# Designing a minibinder for a Verrucomicrobium outer membrane protein

The target is an outer membrane protein, or possibly one domain of it, from an unclassified Verrucomicrobium.

Target sequence: MKIKTFLLAVGLTLGLFATDAMAGPVSYSGKGPVNPPVTPPPPVGFWYGQIHGGVSWLEDVEAEGASLSFDEGWAVSGAVGYEWASGFALELEVGYLQSETGDFHYRGLDLGVDTDFRQVPILFSGLYRIKFTDRLSLQIGAGAGIAWSEVDGNSIEGIPVRFLEDDWNFAFQAKAVLAYAITETINLDLSYRFLYTADAFAGADDGIANILGAGLTFKF

The starting binder is a helical protein of 67 residues: DERDEELERRLRELSEALENASPEERKEGRDAMEALIEEYPDVPLSRSSFAYLLEALYYIKQAELEQ

The two are predicted to dock like this:
Amino acid sequence: MKIKTFLLAVGLTLGLFATDAMAGPVSYSGKGPVNPPVTPPPPVGFWYGQIHGGVSWLEDVEAEGASLSFDEGWAVSGAVGYEWASGFALELEVGYLQSETGDFHYRGLDLGVDTDFRQVPILFSGLYRIKFTDRLSLQIGAGAGIAWSEVDGNSIEGIPVRFLEDDWNFAFQAKAVLAYAITETINLDLSYRFLYTADAFAGADDGIANILGAGLTFKF
Amino acid sequence: DERDEELERRLRELSEALENASPEERKEGRDAMEALIEEYPDVPLSRSSFAYLLEALYYIKQAELEQ
Repeated sequence: MKIKTFLLAVGLTLGLFATDAMAGPVSYSGKGPVNPPVTPPPPVGFWYGQIHGGVSWLEDVEAEGASLSFDEGWAVSGAVGYEWASGFALELEVGYLQSETGDFHYRGLDLGVDTDFRQVPILFSGLYRIKFTDRLSLQIGAGAGIAWSEVDGNSIEGIPVRFLEDDWNFAFQAKAVLAYAITETINLDLSYRFLYTADAFAGADDGIANILGAGLTFKF
Repeated sequence: DERDEELERRLRELSEALENASPEERKEGRDAMEALIEEYPDVPLSRSSFAYLLEALYYIKQAELEQ
């Protein structure tokens, strides 16, 4: 249900941007080789490092007559990657997300819980940059990898109990970064990530986080 | 761990007792549950123990709200 809808949305988004990027005006109207140097120099690319921080929102978790909602959480991430002159990039990203529970319902009753949810995703992504101006661009893409997820319960109904479950599971994301070049080597970023994690809640349900972040990308 | 299994067993027994209990007995179950948990202050609940705890709390809370 949710995963099929997400996969369709991501597929349409990536297809749309890929189609647009290929149809983009690269000013290929320069049309074919202007200069016969038969072996053009290798495409110039650059390595980059990125740090983002922001807010995360988790979708409600439901399993076996229970539902759990979350208050807004926070997220930080770091990434390193390489972007080719074409605008295509490959990126390795590690993040940390934390959220606290909002409401917990069990079989129609509201139970007070104090539970934290944490994730450390490790993702490898392919991204493509669409330039709007000399300074403003949008980078979009998708990635996959693994995520460590932890459910850490500390009390229920005022009773101090401990419930701690964690595991590594398949994860995948869609990512968009609106970037503004402050200098030739530094971009100011506004990012959005849709993060899916299989079995993120101790096998009870998959995890879906929406992450809105800001930060910097350093090119070198 | 032997303590983990003992806690699970006692929570299972409590939830089973409360399932068949009168509403008044279910309300008294909260004190019994709190006392039980106090005997195992450092033992994290396994998934199965947490499920028994939830079921017991369901019966307790249901009875408490019926007033």

The site spans strands and loops. Target residues F104, Y106, L109, L111, I156, I159, V161 and F163 offer largely nonpolar surface, interspersed with charged R107, E157, R162 and E165. The binder meets it with its second and third helices and the connecting loop. Below, residues numbered above 100 belong to the target and the rest to the binder.

All structures and binding outcomes here come from computation, not experiment. Each step mutates the working design, the best so far, and is compared with it.

## Step 1: M33->Y + R47->E + L57->Y + Q62->N

The predicted effect on binding is strongly unfavorable. No reliable pose emerges, so we can reason only from the old contacts. M33, in the second helix, lies against target I159. In the third helix, L57 meets I156 and E157, R47 hydrogen-bonds to the A202 backbone, and Q62 grazes L109. Tyrosines may fit poorly, and glutamate reverses the charge at 47, but the causes cannot be separated.

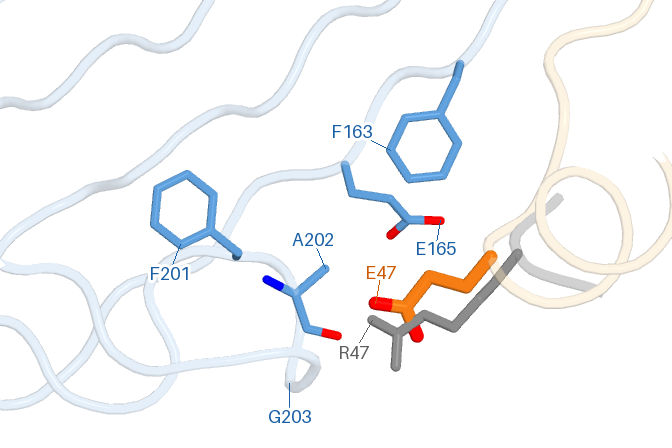
R47->E near target F163, E165 and A202, with the old side chain gray, the new one orange and target residues blue. Only one of the repeated predictions is pictured each time, with dashes for its possible hydrogen bonds; only those that persist from model to model count as bonds in the text.

## Step 2: I37->M + F50->Y

Predicted binding improves, and this becomes the working design. In the second helix, M37 keeps isoleucine's contact with target I159 but gives up V161. In the third, Y50 preserves the aromatic contact with F163 while adding a hydroxyl. Some contacts disappear elsewhere, so these changes do not readily explain the gain.

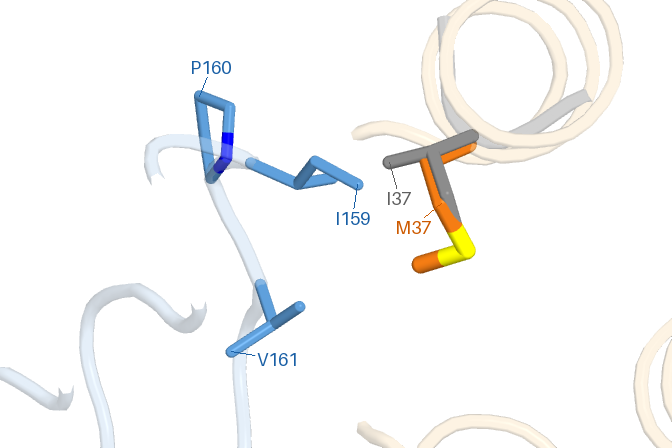
I37->M beside target I159, P160 and V161.

## Step 3: R30->T + R47->K

Modelled affinity turns out lower. R30, in the second helix, forms a salt bridge and a backbone hydrogen bond with target E157; short, neutral threonine makes neither. K47 still reaches F163 and A202 but lacks the salt bridge that R47 makes with E165 in the working design. Either lost charge pair could matter.

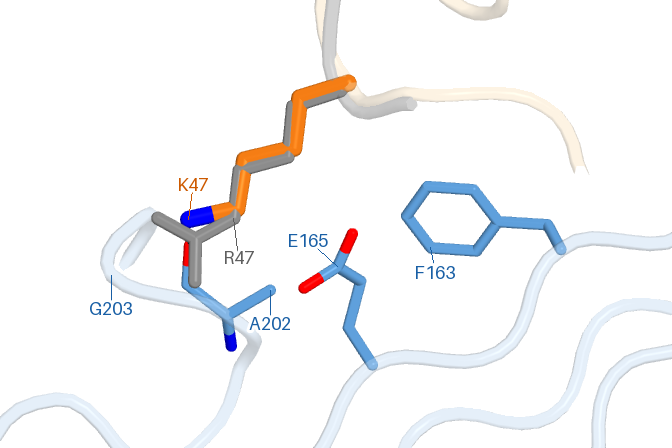
R47->K near target F163, E165 and A202.

## Step 4: L45->F + L53->Y + L54->H + E55->D

The computed verdict is strongly unfavorable, with no dependable pose. Originally, loop residue L45 rests on target V161 and pairs backbones with R162. Along the third helix, L53 touches I156, L54 meets F104 and Y106, and E55 bonds with Y106 and R107. Rings replacing leucines may disrupt this fit, and aspartate has less reach than glutamate.

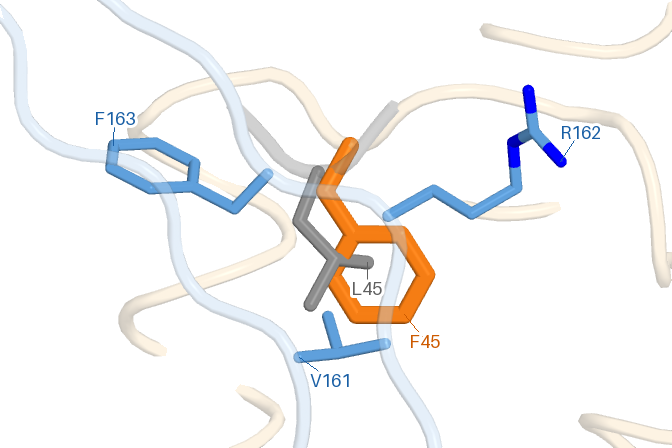
L45->F beside target V161, R162 and F163.

## Step 5: L54->F + L57->V

Predicted binding deteriorates sharply. F54 keeps target F104 but trades Y106 for V113 and I156, while the smaller V57 retains leucine's partners. R47 loses both F163 and its salt bridge to E165, suggesting that a change in fit here travels along the helix.

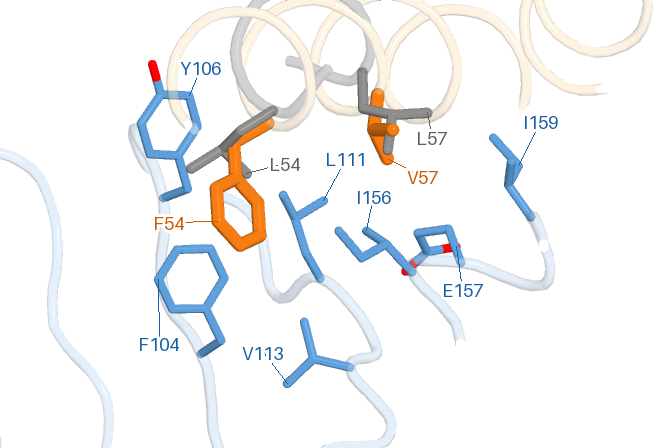
L54->F + L57->V among target F104, Y106, V113, I156 and E157.

## Step 6: S46->L + R47->N + Y50->H + K61->R

Expected affinity comes out far lower. Loop residue L46 gains contact with target A202 and A204, but N47 loses its hold and H50 only brushes F163. R61, late in the third helix, preserves lysine's salt bridge to E157. L45 also loses V161 and R162, which P41 and V43 take up, as though the loop has slipped.

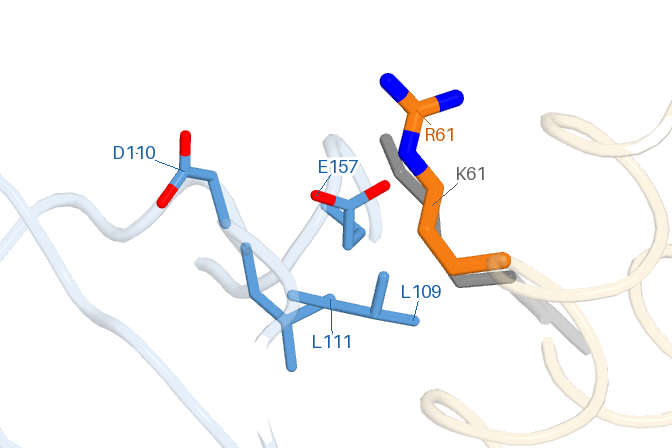
K61->R near target L109, D110, L111 and E157.

## Step 7: L54->F + E55->K

The prediction is strongly unfavorable. F54 adds target L111 and I156 to leucine's partners, while K55 gives up the bonds to Y106 and R107 and brings like charges together. L45 loses its backbone bond, and R47 its salt bridge. Both F54 variants disturb R47, hinting that this ring is too bulky, though it is never tested alone.

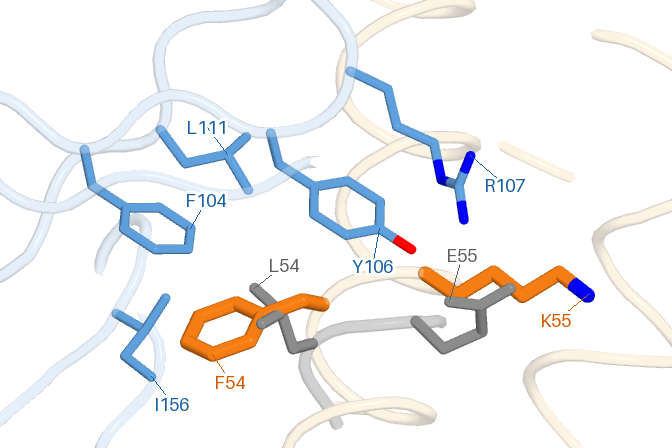
L54->F + E55->K near target F104, Y106, R107, L111 and I156.

## Step 8: E34->V + L45->I + L54->V + Y58->E

Modelled binding weakens. V34 still touches target I159, and I45 and V54 keep their predecessors' partners. E58, in the third helix, stays against Y106, R107 and L109 and adds a salt bridge to R107. The contacts give no clear explanation, although smaller side chains at 54 and 58 may cover less nonpolar surface.

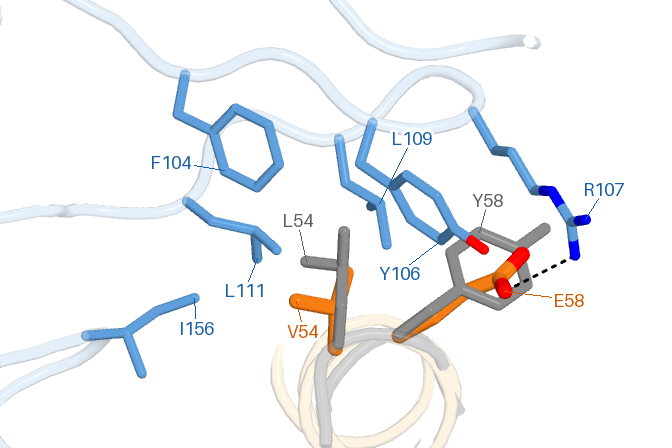
Y58->E + L54->V against target F104, Y106, R107 and L109.

## Step 9: M33->F + S46->Q

Computed affinity turns out lower. F33 meets target I159 as methionine does, while Q46 loses serine's faint contact with F163. Y50 gains a hydrogen bond to E165, but R30 and L57 loosen their hold on E157, and R47 leaves F163. The rigid ring may nudge its neighbors out of place.

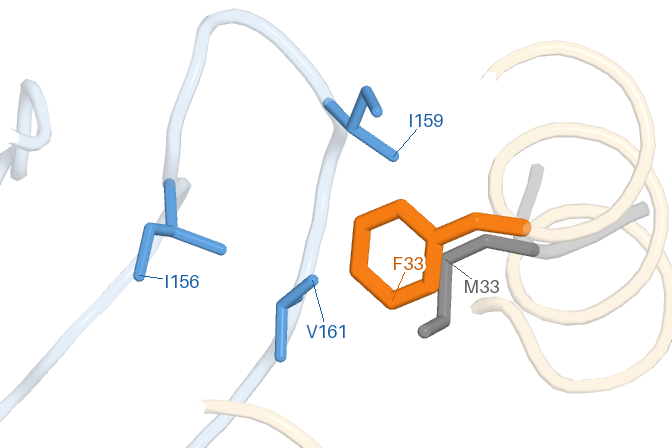
M33->F beside target I156, I159 and V161.

## Step 10: D42->Q + L54->M

The predicted effect is about neutral, so the working design stays. Loop position 42 only skims target R162 either way. M54 keeps F104 and Y106 and also reaches I156, suggesting that a flexible nonpolar chain is accommodated here.

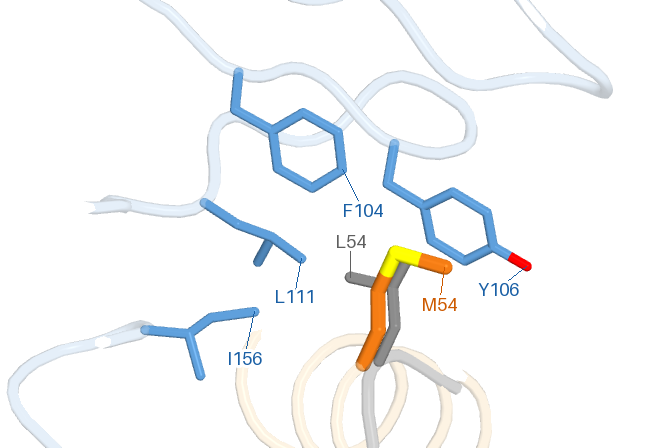
L54->M among target F104, Y106, L111 and I156.

## Step 11: D1->S + P41->S + L54->I + Y58->F

Modelled binding improves, and these mutations are carried forward. Terminal position 1 stays off the interface, and loop position 41 remains marginal to target R162. I54 keeps F104 and Y106, while F58 keeps Y106, R107 and L109 without tyrosine's hydroxyl. Elsewhere, L45 reaches F163, Y50 reaches I156, and K61 hydrogen-bonds to the D110 backbone. Closer seating is plausible, but no single mutation can take the credit.

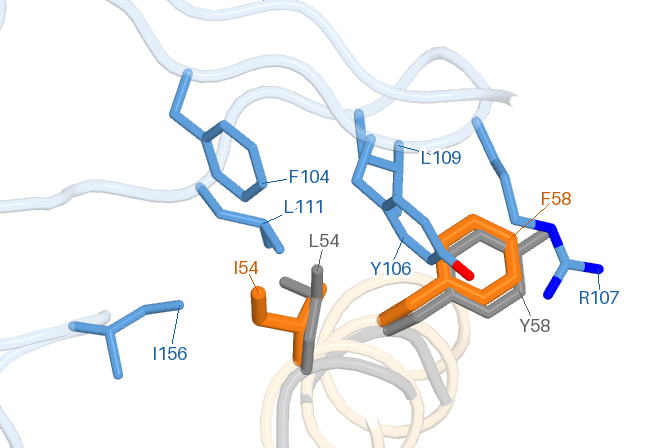
L54->I + Y58->F against target F104, Y106, R107 and L109.

## Step 12: E34->L + R47->F + F58->Y + Y59->A

Expected affinity comes out lower. L34 and Y58 keep the same partners, and A59 drops a glancing contact with target R107. The clearest loss is at 47: phenylalanine touches F163 but cannot reproduce arginine's polar bonds to E165 and A202.

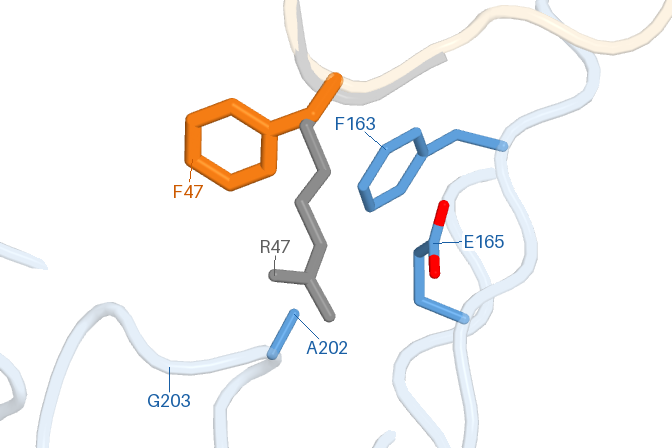
R47->F near target F163, E165 and A202.

## Step 13: S41->M + R47->D + L57->D + F58->H

The forecast for binding is strongly unfavorable, and no pose can be trusted. S41 is peripheral, but the other positions are central. Aspartates replace the partner of target E165 and the leucine against I156, E157 and I159, inviting repulsion at both places. Histidine also makes the ring facing Y106 and L109 more polar.

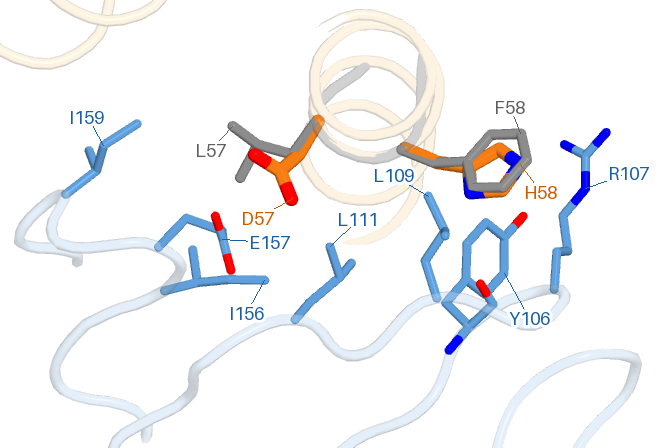
L57->D + F58->H laid onto the earlier design's pose, near target Y106, L109, I156, E157 and I159.

## Step 14: S15->A + E24->A + K27->V + P44->V

Predicted binding improves, giving a new working design. Positions 15, 24 and 27, in the first and second helices, have no steady target contact before or after. In the loop, V44 settles against target R162, which proline only grazes, while L45 leaves F163. The gain could reflect this loop fit or effects on the binder's own fold.

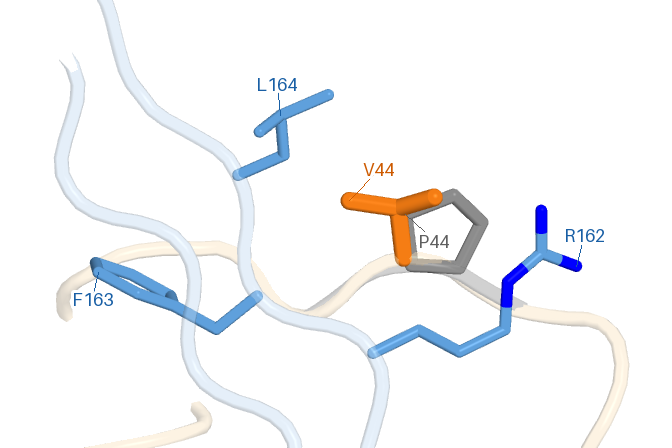
P44->V beside target R162, F163 and L164.

## Step 15: R30->T + R47->M + L57->F + L65->V

Computed affinity turns out lower. T30 loses the bonds to target E157, and M47 retains only F163. F57 keeps leucine's partners, and position 65 remains at the edge of L109. K61 also loses its bond to D110. New nonpolar contacts elsewhere apparently do not offset these polar losses.

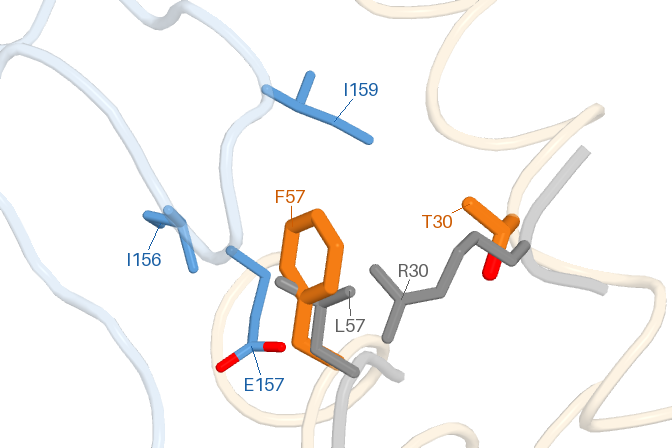
L57->F + R30->T near target I156, E157 and I159.

## The final design

The best design comes from step 14 and includes the mutations of steps 2 and 11. It is predicted to bind far better than the start, with a confidently modelled interface.

Final sequence: SERDEELERRLRELAEALENASPAERVEGRDAMEALMEEYSDVVLSRSSYAYLIEALFYIKQAELEQ

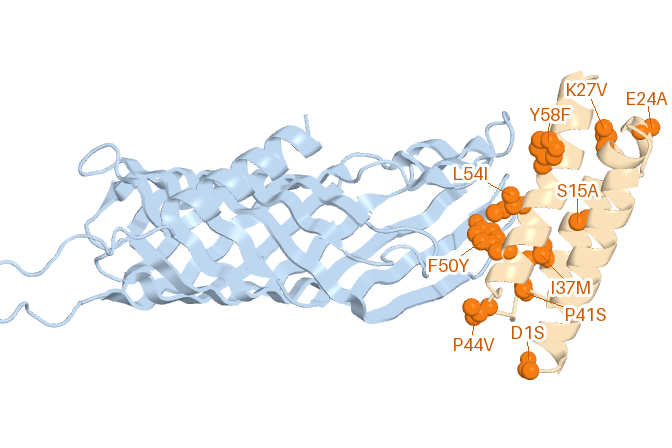
The final complex, with the target pale blue, the binder pale orange and side chains that differ from the start as orange spheres.

## What this target wants

The predictions favor a nonpolar face on the third helix: tyrosine at 50 against target I156 and F163, leucines at 53 and 57 against I156, a medium aliphatic side chain at 54 against F104 and Y106, and an aromatic ring at 58 against Y106 and L109. E34 and M37 cover I159, while loop residues V44 and L45 hold R162 and V161, helped by backbone pairing.

Around this face, they favor long, positive side chains: R30 and K61 for target E157, and R47 for E165 and the A202 backbone. Every variant replacing R47 fares worse, even with lysine, although each carries other mutations.

With the same caveat, the predictions argue against rings at 54, acids at 47 or 57, polar replacements for the ring at 58, and changes that pull the loop's backbone away from target R162.